The surface to be bound on mouse dual specificity protein phosphatase 3 is mostly loop, with aromatic and other nonpolar side chains set among charged ones. A binder, here a nanobody, has to cover the greasy groups while leaving the polar ones with partners or access to water.

Target sequence: MSSSFELSVQDLNDLLSDGSGCYSLPSQPCNEVVPRVYVGNASVAQDITQLQKLGITHVLNAAEGRSFMHVNTSASFYEDSGITYLGIKANDTQEFNLSAYFERATDFIDQALAHKNGRVLVHCREGYSRSPTLVIAYLMMRQKMDVKSALSTVRQNREIGPNDGFLAQLCQLNDRLAKEGKVKL

Starting nanobody: EVQLVESGGGLVQPGGSLRLSCAASGFTISDYNMAWYRQAPGKGRELVAGILGRSKLYYADSVKGRFTISRDNAKNTLYLQMNSLRPEDTAVYYCAAEERDDYGNPDVEIYWGQGTLVTVSS

The two are predicted to dock like this:
């Protein structure tokens, strides 16, 4: 049927590496990747003073957990700062089914942005794989962007590199939304 | 019983150096993922440096190039060499151990030391 625009993981990796095969690492602890939506690492997520300076009202922790590669925060960590919290216990592995959380994550982002002063940080340990994937999914599901446009939008504002399993899950989401007529191709 | 005992904390001037030690007992550190965390007042514990698996090293961006994690398997001891210290490095530093069989499990049990205070002030 559509041979050349059934997007592959390789097509997305080409965008992430700018065609060079080299990937850039994040230079900043967080970035505003679209209006009022931030992607960041564990350092900024745990710095309440900085979050208040940024006006962050909502935090989505895409790496909730106690292990070294998770971020051990909770709703109680933010309780006294008035920040609304959602935790997702995701692993940064190709086998982890992050797509099972796309709807829940996008609903949380929508809830934050429904407030006129709402600003949401979506983070993981590095702000490199798990959290950018959720923001890309949000752009696809709620702003009707195809996967290349959504990935490019986030990548233009922050160095990112979702693992190949997450890229495949975004391609599958793109195919599903295209068949339902819910994305712009 | 698993025990981690940190030592080497203290008061140091900016630009100075300290070496933290963590003596482990009740387990073999080479079988575990080992790390140093720190906690400043009003903040959560943050991962500073880690040895994951046999030799994979992790450093937080704020300490990269200044801190060096290492271990001595014969002494069952973890180290953190801290150079070019800054006032923002002031925190209680904790030694931590995570079983590798539980690596990737977000609810893995982590064993903590009691902590050692590092104060960097002019």
């Amino acid at each position: 049927m559509s041979s050349s625009f059934e997007l592959s993981v390789q097509d997305l990796n080409d965008l992430l590496s700018d065609g060079s095969g080299c990937y850039s690492l994040p230079s900043q602890p967080c970035n505003e990747v679209v209006p009022r939506v931030y992607v960041g690492n564990a350092s900024v997520a745990q710095d309440i003073t900085q979050l208040q300076k940024l006006g962050i009202t909502h935090v989505l922790n895409a790496a909730e957990g106690r292990s070294f590669m998770h971020v051990n925060t909770s709703a109680s960590f933010y309780e006294d700062s008035g920040i609304t919290y959602l935790g997702i216990k995701a692993n940064d592995t190709q086998e982890f089914n992050l797509s099972a959380y796309f709807e829940r994550a996008t609903d949380f982002i929508d809830q934050a942005l429904a407030h006129k002063n709402g600003r949401v940080l979506v983070h993981c340990r590095e702000g490199y794989s798990r959290s950018p994937t959720l923001v890309i999914a949000y752009l696809m599901m709620r702003q009707k962007m195809d996967v290349k446009s959504a990935l490019s939008t986030v990548r233009q504002n922050r160095e990112i590199g979702p693992n190949d399993g997450f890229l495949a899950q975004l391609c599958q989401l793109n195919d599903r939304l295209a068949k339902e007529g819910k994305v712009k191709l | 019983e698993v025990q981690l005992v940190e030592s080497g904390g203290g008061l140091v001037q900016p630009g100075g150096s300290l070496r933290l030690s963590c003596a482990a007992s009740g387990f073999t550190i080479s079988d575990y993922n080992m790390a140093w965390y720190r906690q400043a007042p009003g903040k959560g514990r943050e991962l500073v440096a880690g040895i994951l698996g046999r030799s994979k090293l992790y450093y937080a961006d704020s300490v990269k190039g200044r801190f060096t994690i290492s271990r001595d398997n014969a002494k069952n001891t973890l180290y953190l060499q801290m150079n070019s210290l800054r006032p923002e490095d002031t925190a209680v530093y904790y030694c931590a151990a995570e079983e590798r069989d539980d690596y990737g499990n977000p609810d893995v049990e982590i064993y903590w030391g009691q902590g050692t205070l590092v104060t960097v002030s002019s």

All structures and binding outcomes here were predicted by computation, not measured. Numbering is sequential along each chain and follows no antibody scheme.

At the start, binder residues Asn33, Ala35, Tyr37, Leu47, Ala96, Glu98 and Ile110 surrounded target Phe68, while CDR3 residues 106 to 109 ran past target Arg66, Ser67, His70 and Lys89.

## Gly104Asn

As a result of Gly104Asn in CDR3, predicted affinity increased. Glycine had only grazed target His70 and Asn91, whereas asparagine rested against Asn91, probably a good match between two polar amides. Although binder Ile110 lost contact with target Ser67, this mutant became the current lead.

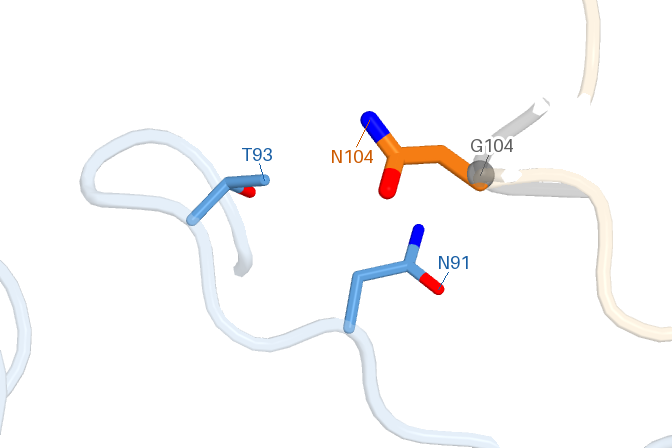
Gly104Asn beside target Asn91 and Thr93, with the old side chain gray, the new one orange and target residues blue. Only one of the repeated predictions is pictured each time, with dashes for its possible hydrogen bonds; some don't hold up in repeat predictions, and the text doesn't count them.

## Ala35Leu

Introduced into the current lead, Ala35Leu in CDR1 was a setback for predicted binding and was dropped. Leucine still met target Phe68, and binder Tyr103 joined it, but binder Tyr37, Leu47 and Ala96 lost the ring. The extra bulk may have displaced Phe68 from its pocket.

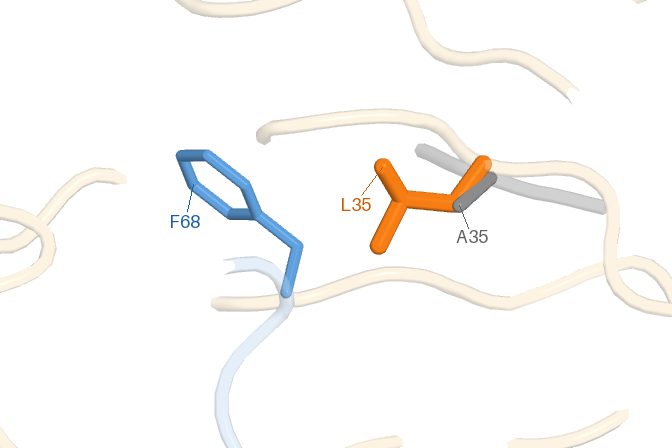
Ala35Leu with target Phe68.

## Val108Pro

The binder with Val108Pro in CDR3 roughly matched the current lead in predicted binding. Proline, which has no amide hydrogen, stayed against target Ser67 but lost valine's backbone hydrogen bond to target Arg66. Gains elsewhere, including a salt bridge from binder Lys56 to target Glu126, may have offset this and other losses. Valine was retained.

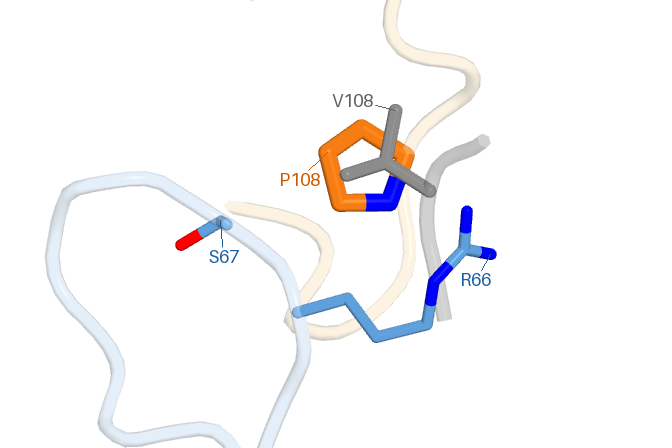
Val108Pro with target Arg66 and Ser67.

## Glu98Arg

If tested, Glu98Arg in CDR3 was expected to come out far behind the current lead. Glutamate had lain against target Ser67 and Phe68 and hydrogen-bonded to the Phe68 backbone. The mutant could not be placed reliably and was discarded; arginine is longer and cannot replace a carboxylate as an acceptor, which may be why.

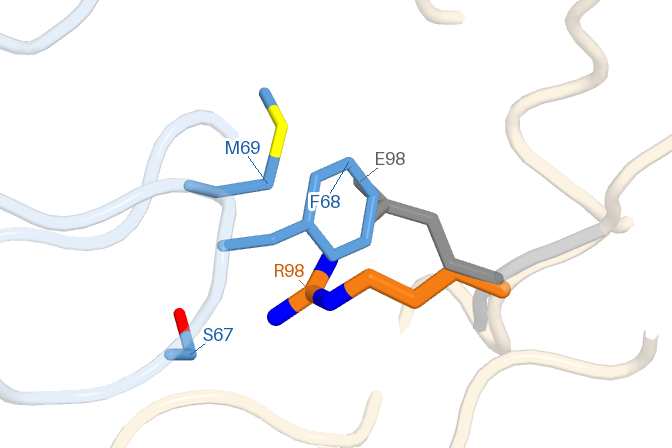
Glu98Arg with target Ser67, Phe68 and Met69, the old binder overlaid on the new pose.

## Ala96Ile

With Ala96Ile, the modelled binder appeared to hold the target far less tightly, so alanine stayed. Its methyl group, at the base of CDR3, had touched target Phe68. Branched isoleucine plausibly left too little room for the ring, though no dependable pose emerged to confirm this.

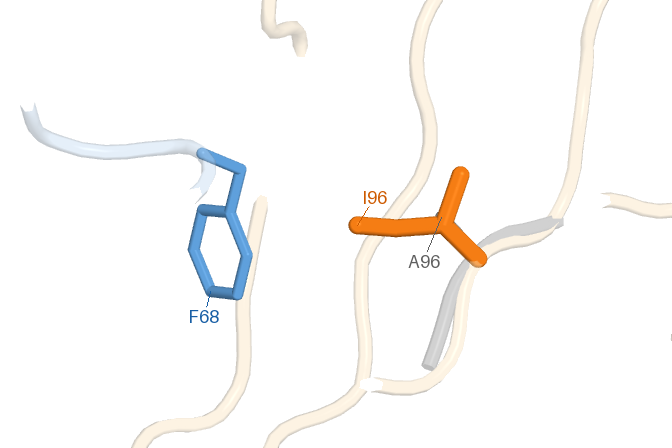
Ala96Ile with target Phe68, the old binder overlaid on the new pose.

## Pro106Thr

As a result of Pro106Thr in CDR3, predicted affinity fell sharply, and the mutant was set aside. Proline had nestled against target His70 and Lys89 and shared a main-chain hydrogen bond with target Arg66. With threonine the binding mode was uncertain, suggesting that the rigid ring had held the loop in shape.

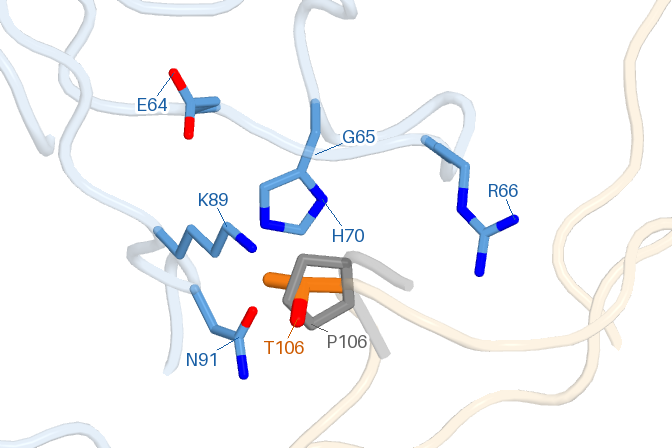
Pro106Thr among target residues including Arg66, His70 and Lys89.

## Ile110Trp

Introduced into CDR3, Ile110Trp was a large setback for computed binding and was not kept. In the current lead, isoleucine fitted against target Arg66 and Phe68. The mutant gave no trustworthy complex, perhaps because an indole was too large for that space.

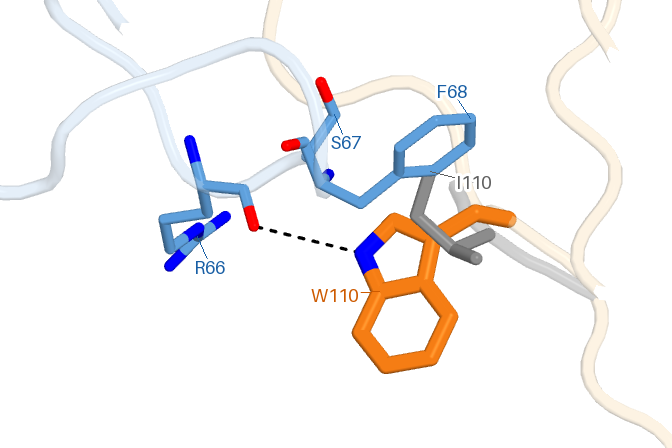
Ile110Trp with target Arg66, Ser67 and Phe68, the old binder overlaid on the new pose.

## Pro106Asp

The binder with Pro106Asp was predicted to underperform the current lead by a wide margin and was rejected. A carboxylate could in principle pair with target Lys89, but no convincing pose formed. Charge apparently could not replace proline's shape and its fit against target His70 and Lys89.

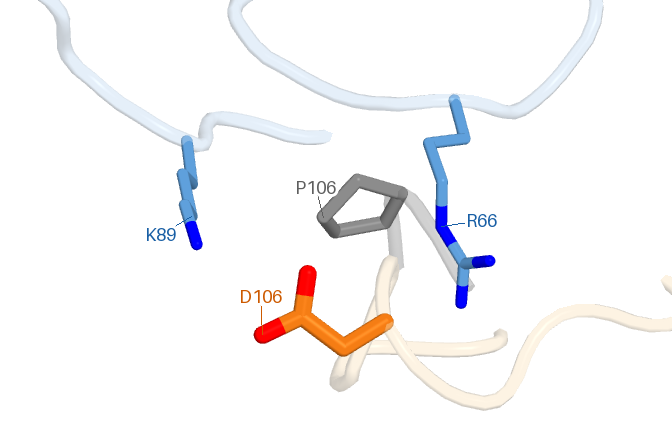
Pro106Asp with target Lys89, the old binder overlaid on the new pose.

## Tyr103Phe

In a test, Tyr103Phe in CDR3 would be expected to finish ahead of the current lead. Tyrosine had made no consistent target contact, whereas phenylalanine leaned on target Met69 and its backbone hydrogen-bonded to target Ser67. Removing the hydroxyl probably made the ring easier to bury beside nonpolar methionine. The substitution was carried forward with Gly104Asn.

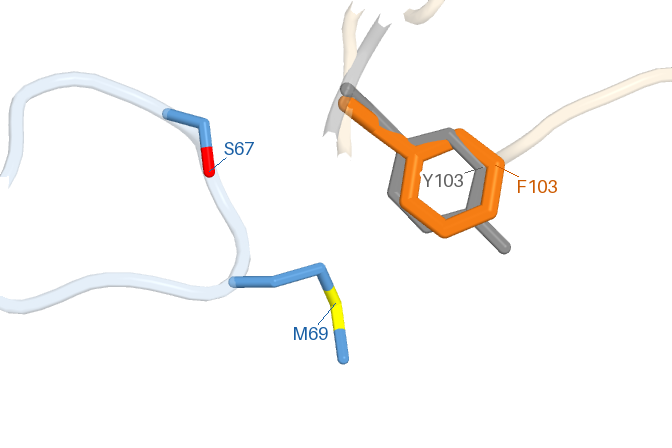
Tyr103Phe with target Ser67 and Met69.

## Glu98Thr

With Glu98Thr, the binder was predicted to bind far less tightly, so glutamate stayed. Threonine still touched target Phe68 but lost the hydrogen bond to its backbone and the contact with target Ser67, probably for lack of reach. Binder Ala96 and Ile110 also came away from Phe68. New contacts, such as a hydrogen bond from binder Glu46 to target Ser43, apparently did not compensate.

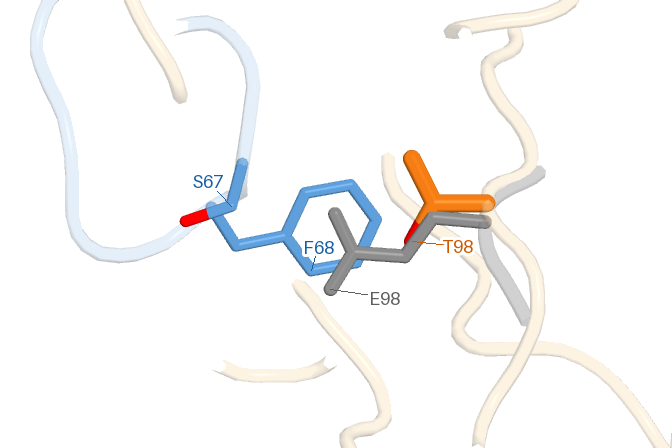
Glu98Thr with target Ser67 and Phe68.

## Asp102Glu

As a result of Asp102Glu in CDR3, computed affinity increased, and the substitution joined the current lead. Aspartate had no lasting target contact, and glutamate, a methylene longer with the same charge, merely brushed target Ser67. The contacts did not explain the gain.

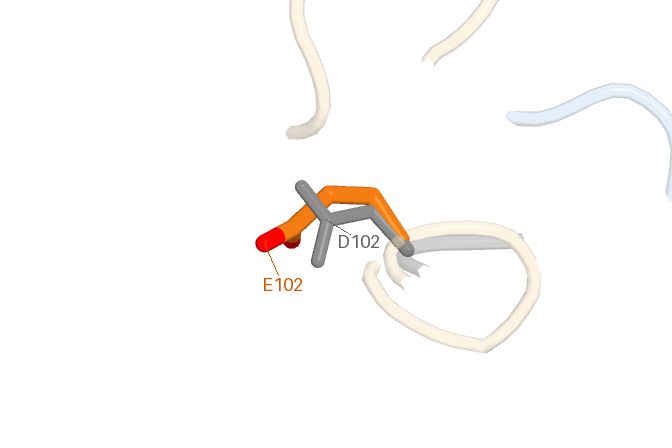
Asp102Glu, with no target residue near enough to be drawn.

## Ile110Thr

Introduced into the new lead, Ile110Thr was a major setback for predicted binding and was dropped. Threonine hydrogen-bonded to the backbone of target Arg66 but gave up isoleucine's packing against target Arg66 and Phe68, and binder Asn104 no longer rested on target Asn91. Together with the tryptophan result, this suggested a need for a medium-sized nonpolar side chain.

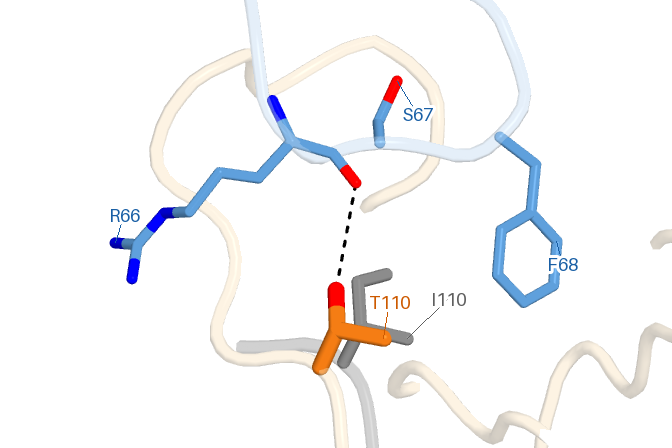
Ile110Thr with target Arg66, Ser67 and Phe68.

## Ala97Phe

The binder with Ala97Phe in CDR3 fell far short of the current lead in predicted binding and was not kept. Either residue only skimmed target Phe68. Farther off, binder framework residues 43 to 45 lost their contacts with target Gln46 and Asp47, while binder Leu52 and Tyr58 reached target Met69. The added bulk may have shifted how the whole nanobody sat.

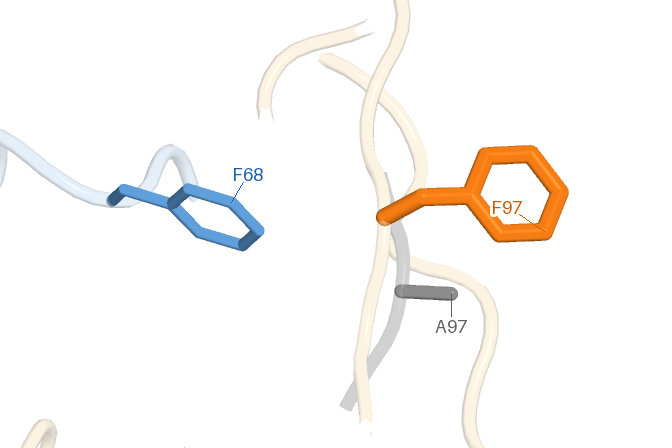
Ala97Phe with target Phe68.

## Glu98Val

If tested, Glu98Val was expected to trail the current lead badly, and it went no further. Valine's side chain cannot make glutamate's hydrogen bond to the backbone of target Phe68, and the mutant's placement was unresolved. All three replacements thus pointed to a need for both glutamate's length and its acceptor group.

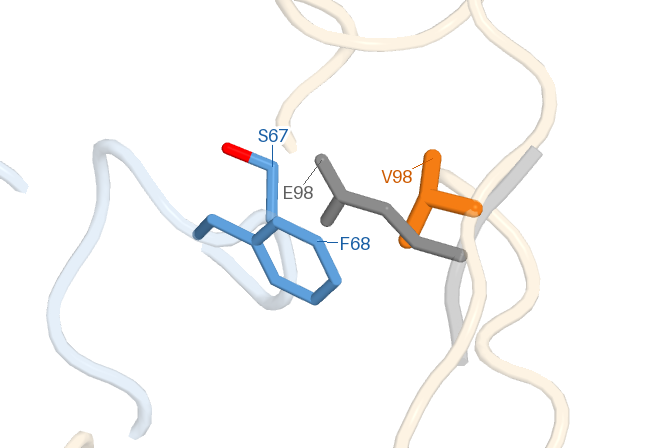
Glu98Val with target Ser67 and Phe68.

## Pro106Ser

With Pro106Ser, modelled binding appeared far weaker, and proline remained. No reliable pose replaced the one in which proline met target Arg66, His70 and Lys89. Since small serine failed as threonine and aspartate had, loss of the ring was a likelier cause than crowding.

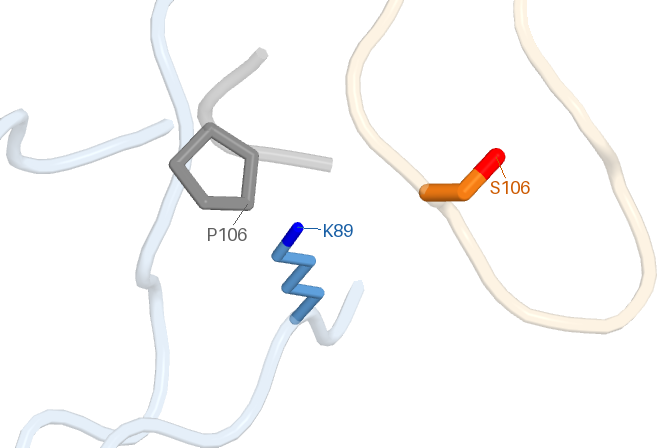
Pro106Ser with target Lys89, the old binder overlaid on the new pose.

## Met34Phe

As a result of Met34Phe in CDR1, predicted affinity dropped steeply, and the mutant was discarded. Both residues made only glancing contact with target Phe68. Binder Phe103 lost its hold on target Ser67 and Met69, which binder Pro106, Leu52 and Tyr58 engaged instead. This position usually faces a nanobody's core, so a larger residue may have disturbed the loops from within.

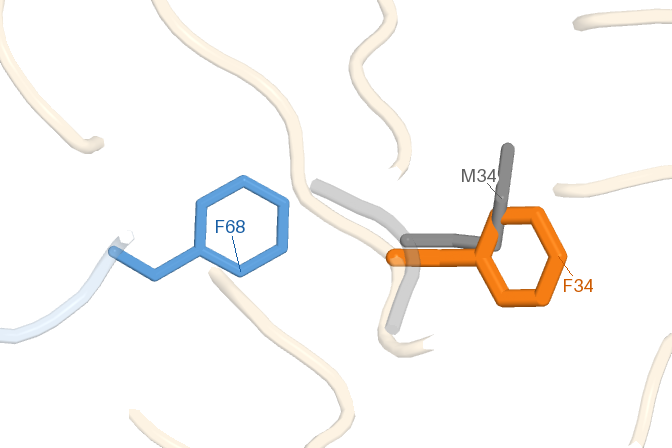
Met34Phe with target Phe68.

## Asn104Tyr

Introduced into the current lead, Asn104Tyr was a setback for predicted binding, so asparagine stayed. Tyrosine kept both the backbone hydrogen bond and the side-chain contact with target Asn91 and also reached target Thr93, while binder Leu52 met target Met69. These contacts did not account for the decline, though a large ring may suit this polar patch less well than a compact amide.

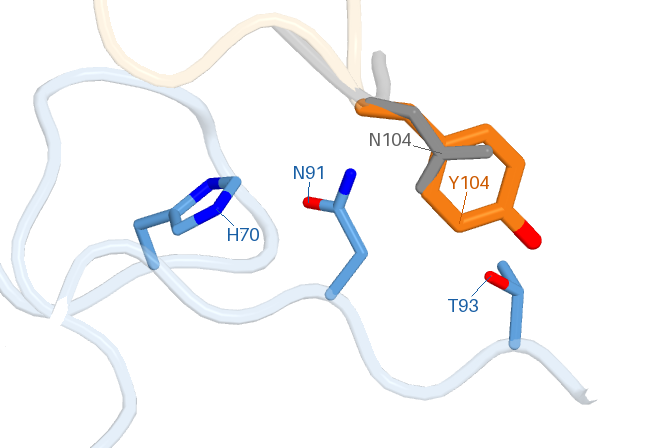
Asn104Tyr with target His70, Asn91 and Thr93.

## The final design and what the target favors

The best design was Asp102Glu/Tyr103Phe/Gly104Asn, predicted to bind far better than the starting nanobody, with a confidently modelled interface.

Final sequence: EVQLVESGGGLVQPGGSLRLSCAASGFTISDYNMAWYRQAPGKGRELVAGILGRSKLYYADSVKGRFTISRDNAKNTLYLQMNSLRPEDTAVYYCAAEERDEFNNPDVEIYWGQGTLVTVSS

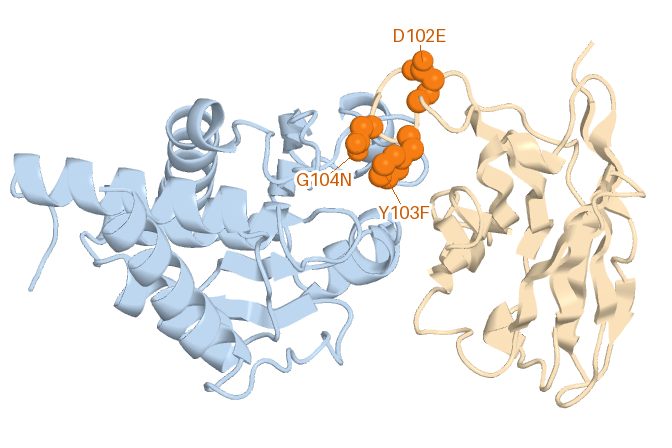
The whole final complex, with the target pale blue, the binder pale orange and the side chains that differ from the start as orange spheres.

The predictions favored a binder that enclosed target Phe68 without crowding it. That meant small alanines at binder positions 35 and 96, aliphatic Ile110 alongside, and Glu98 reaching the Phe68 backbone, with binder Asn33, Tyr37 and Leu52 completing the pocket. They also favored rigid Pro106 against target His70 and Lys89, next to a salt bridge from binder Asp107 to that lysine.

The predicted gains came from a stretch of CDR3 that had scarcely engaged the target: nonpolar Phe103 for target Met69, compact, polar Asn104 for target Asn91, and, for unclear reasons, Glu102. The predictions argued against added bulk at binder positions 34, 35, 96 and 97, a very large or a small polar residue at 110, tyrosine at 104, and every tested replacement of Glu98 or Pro106.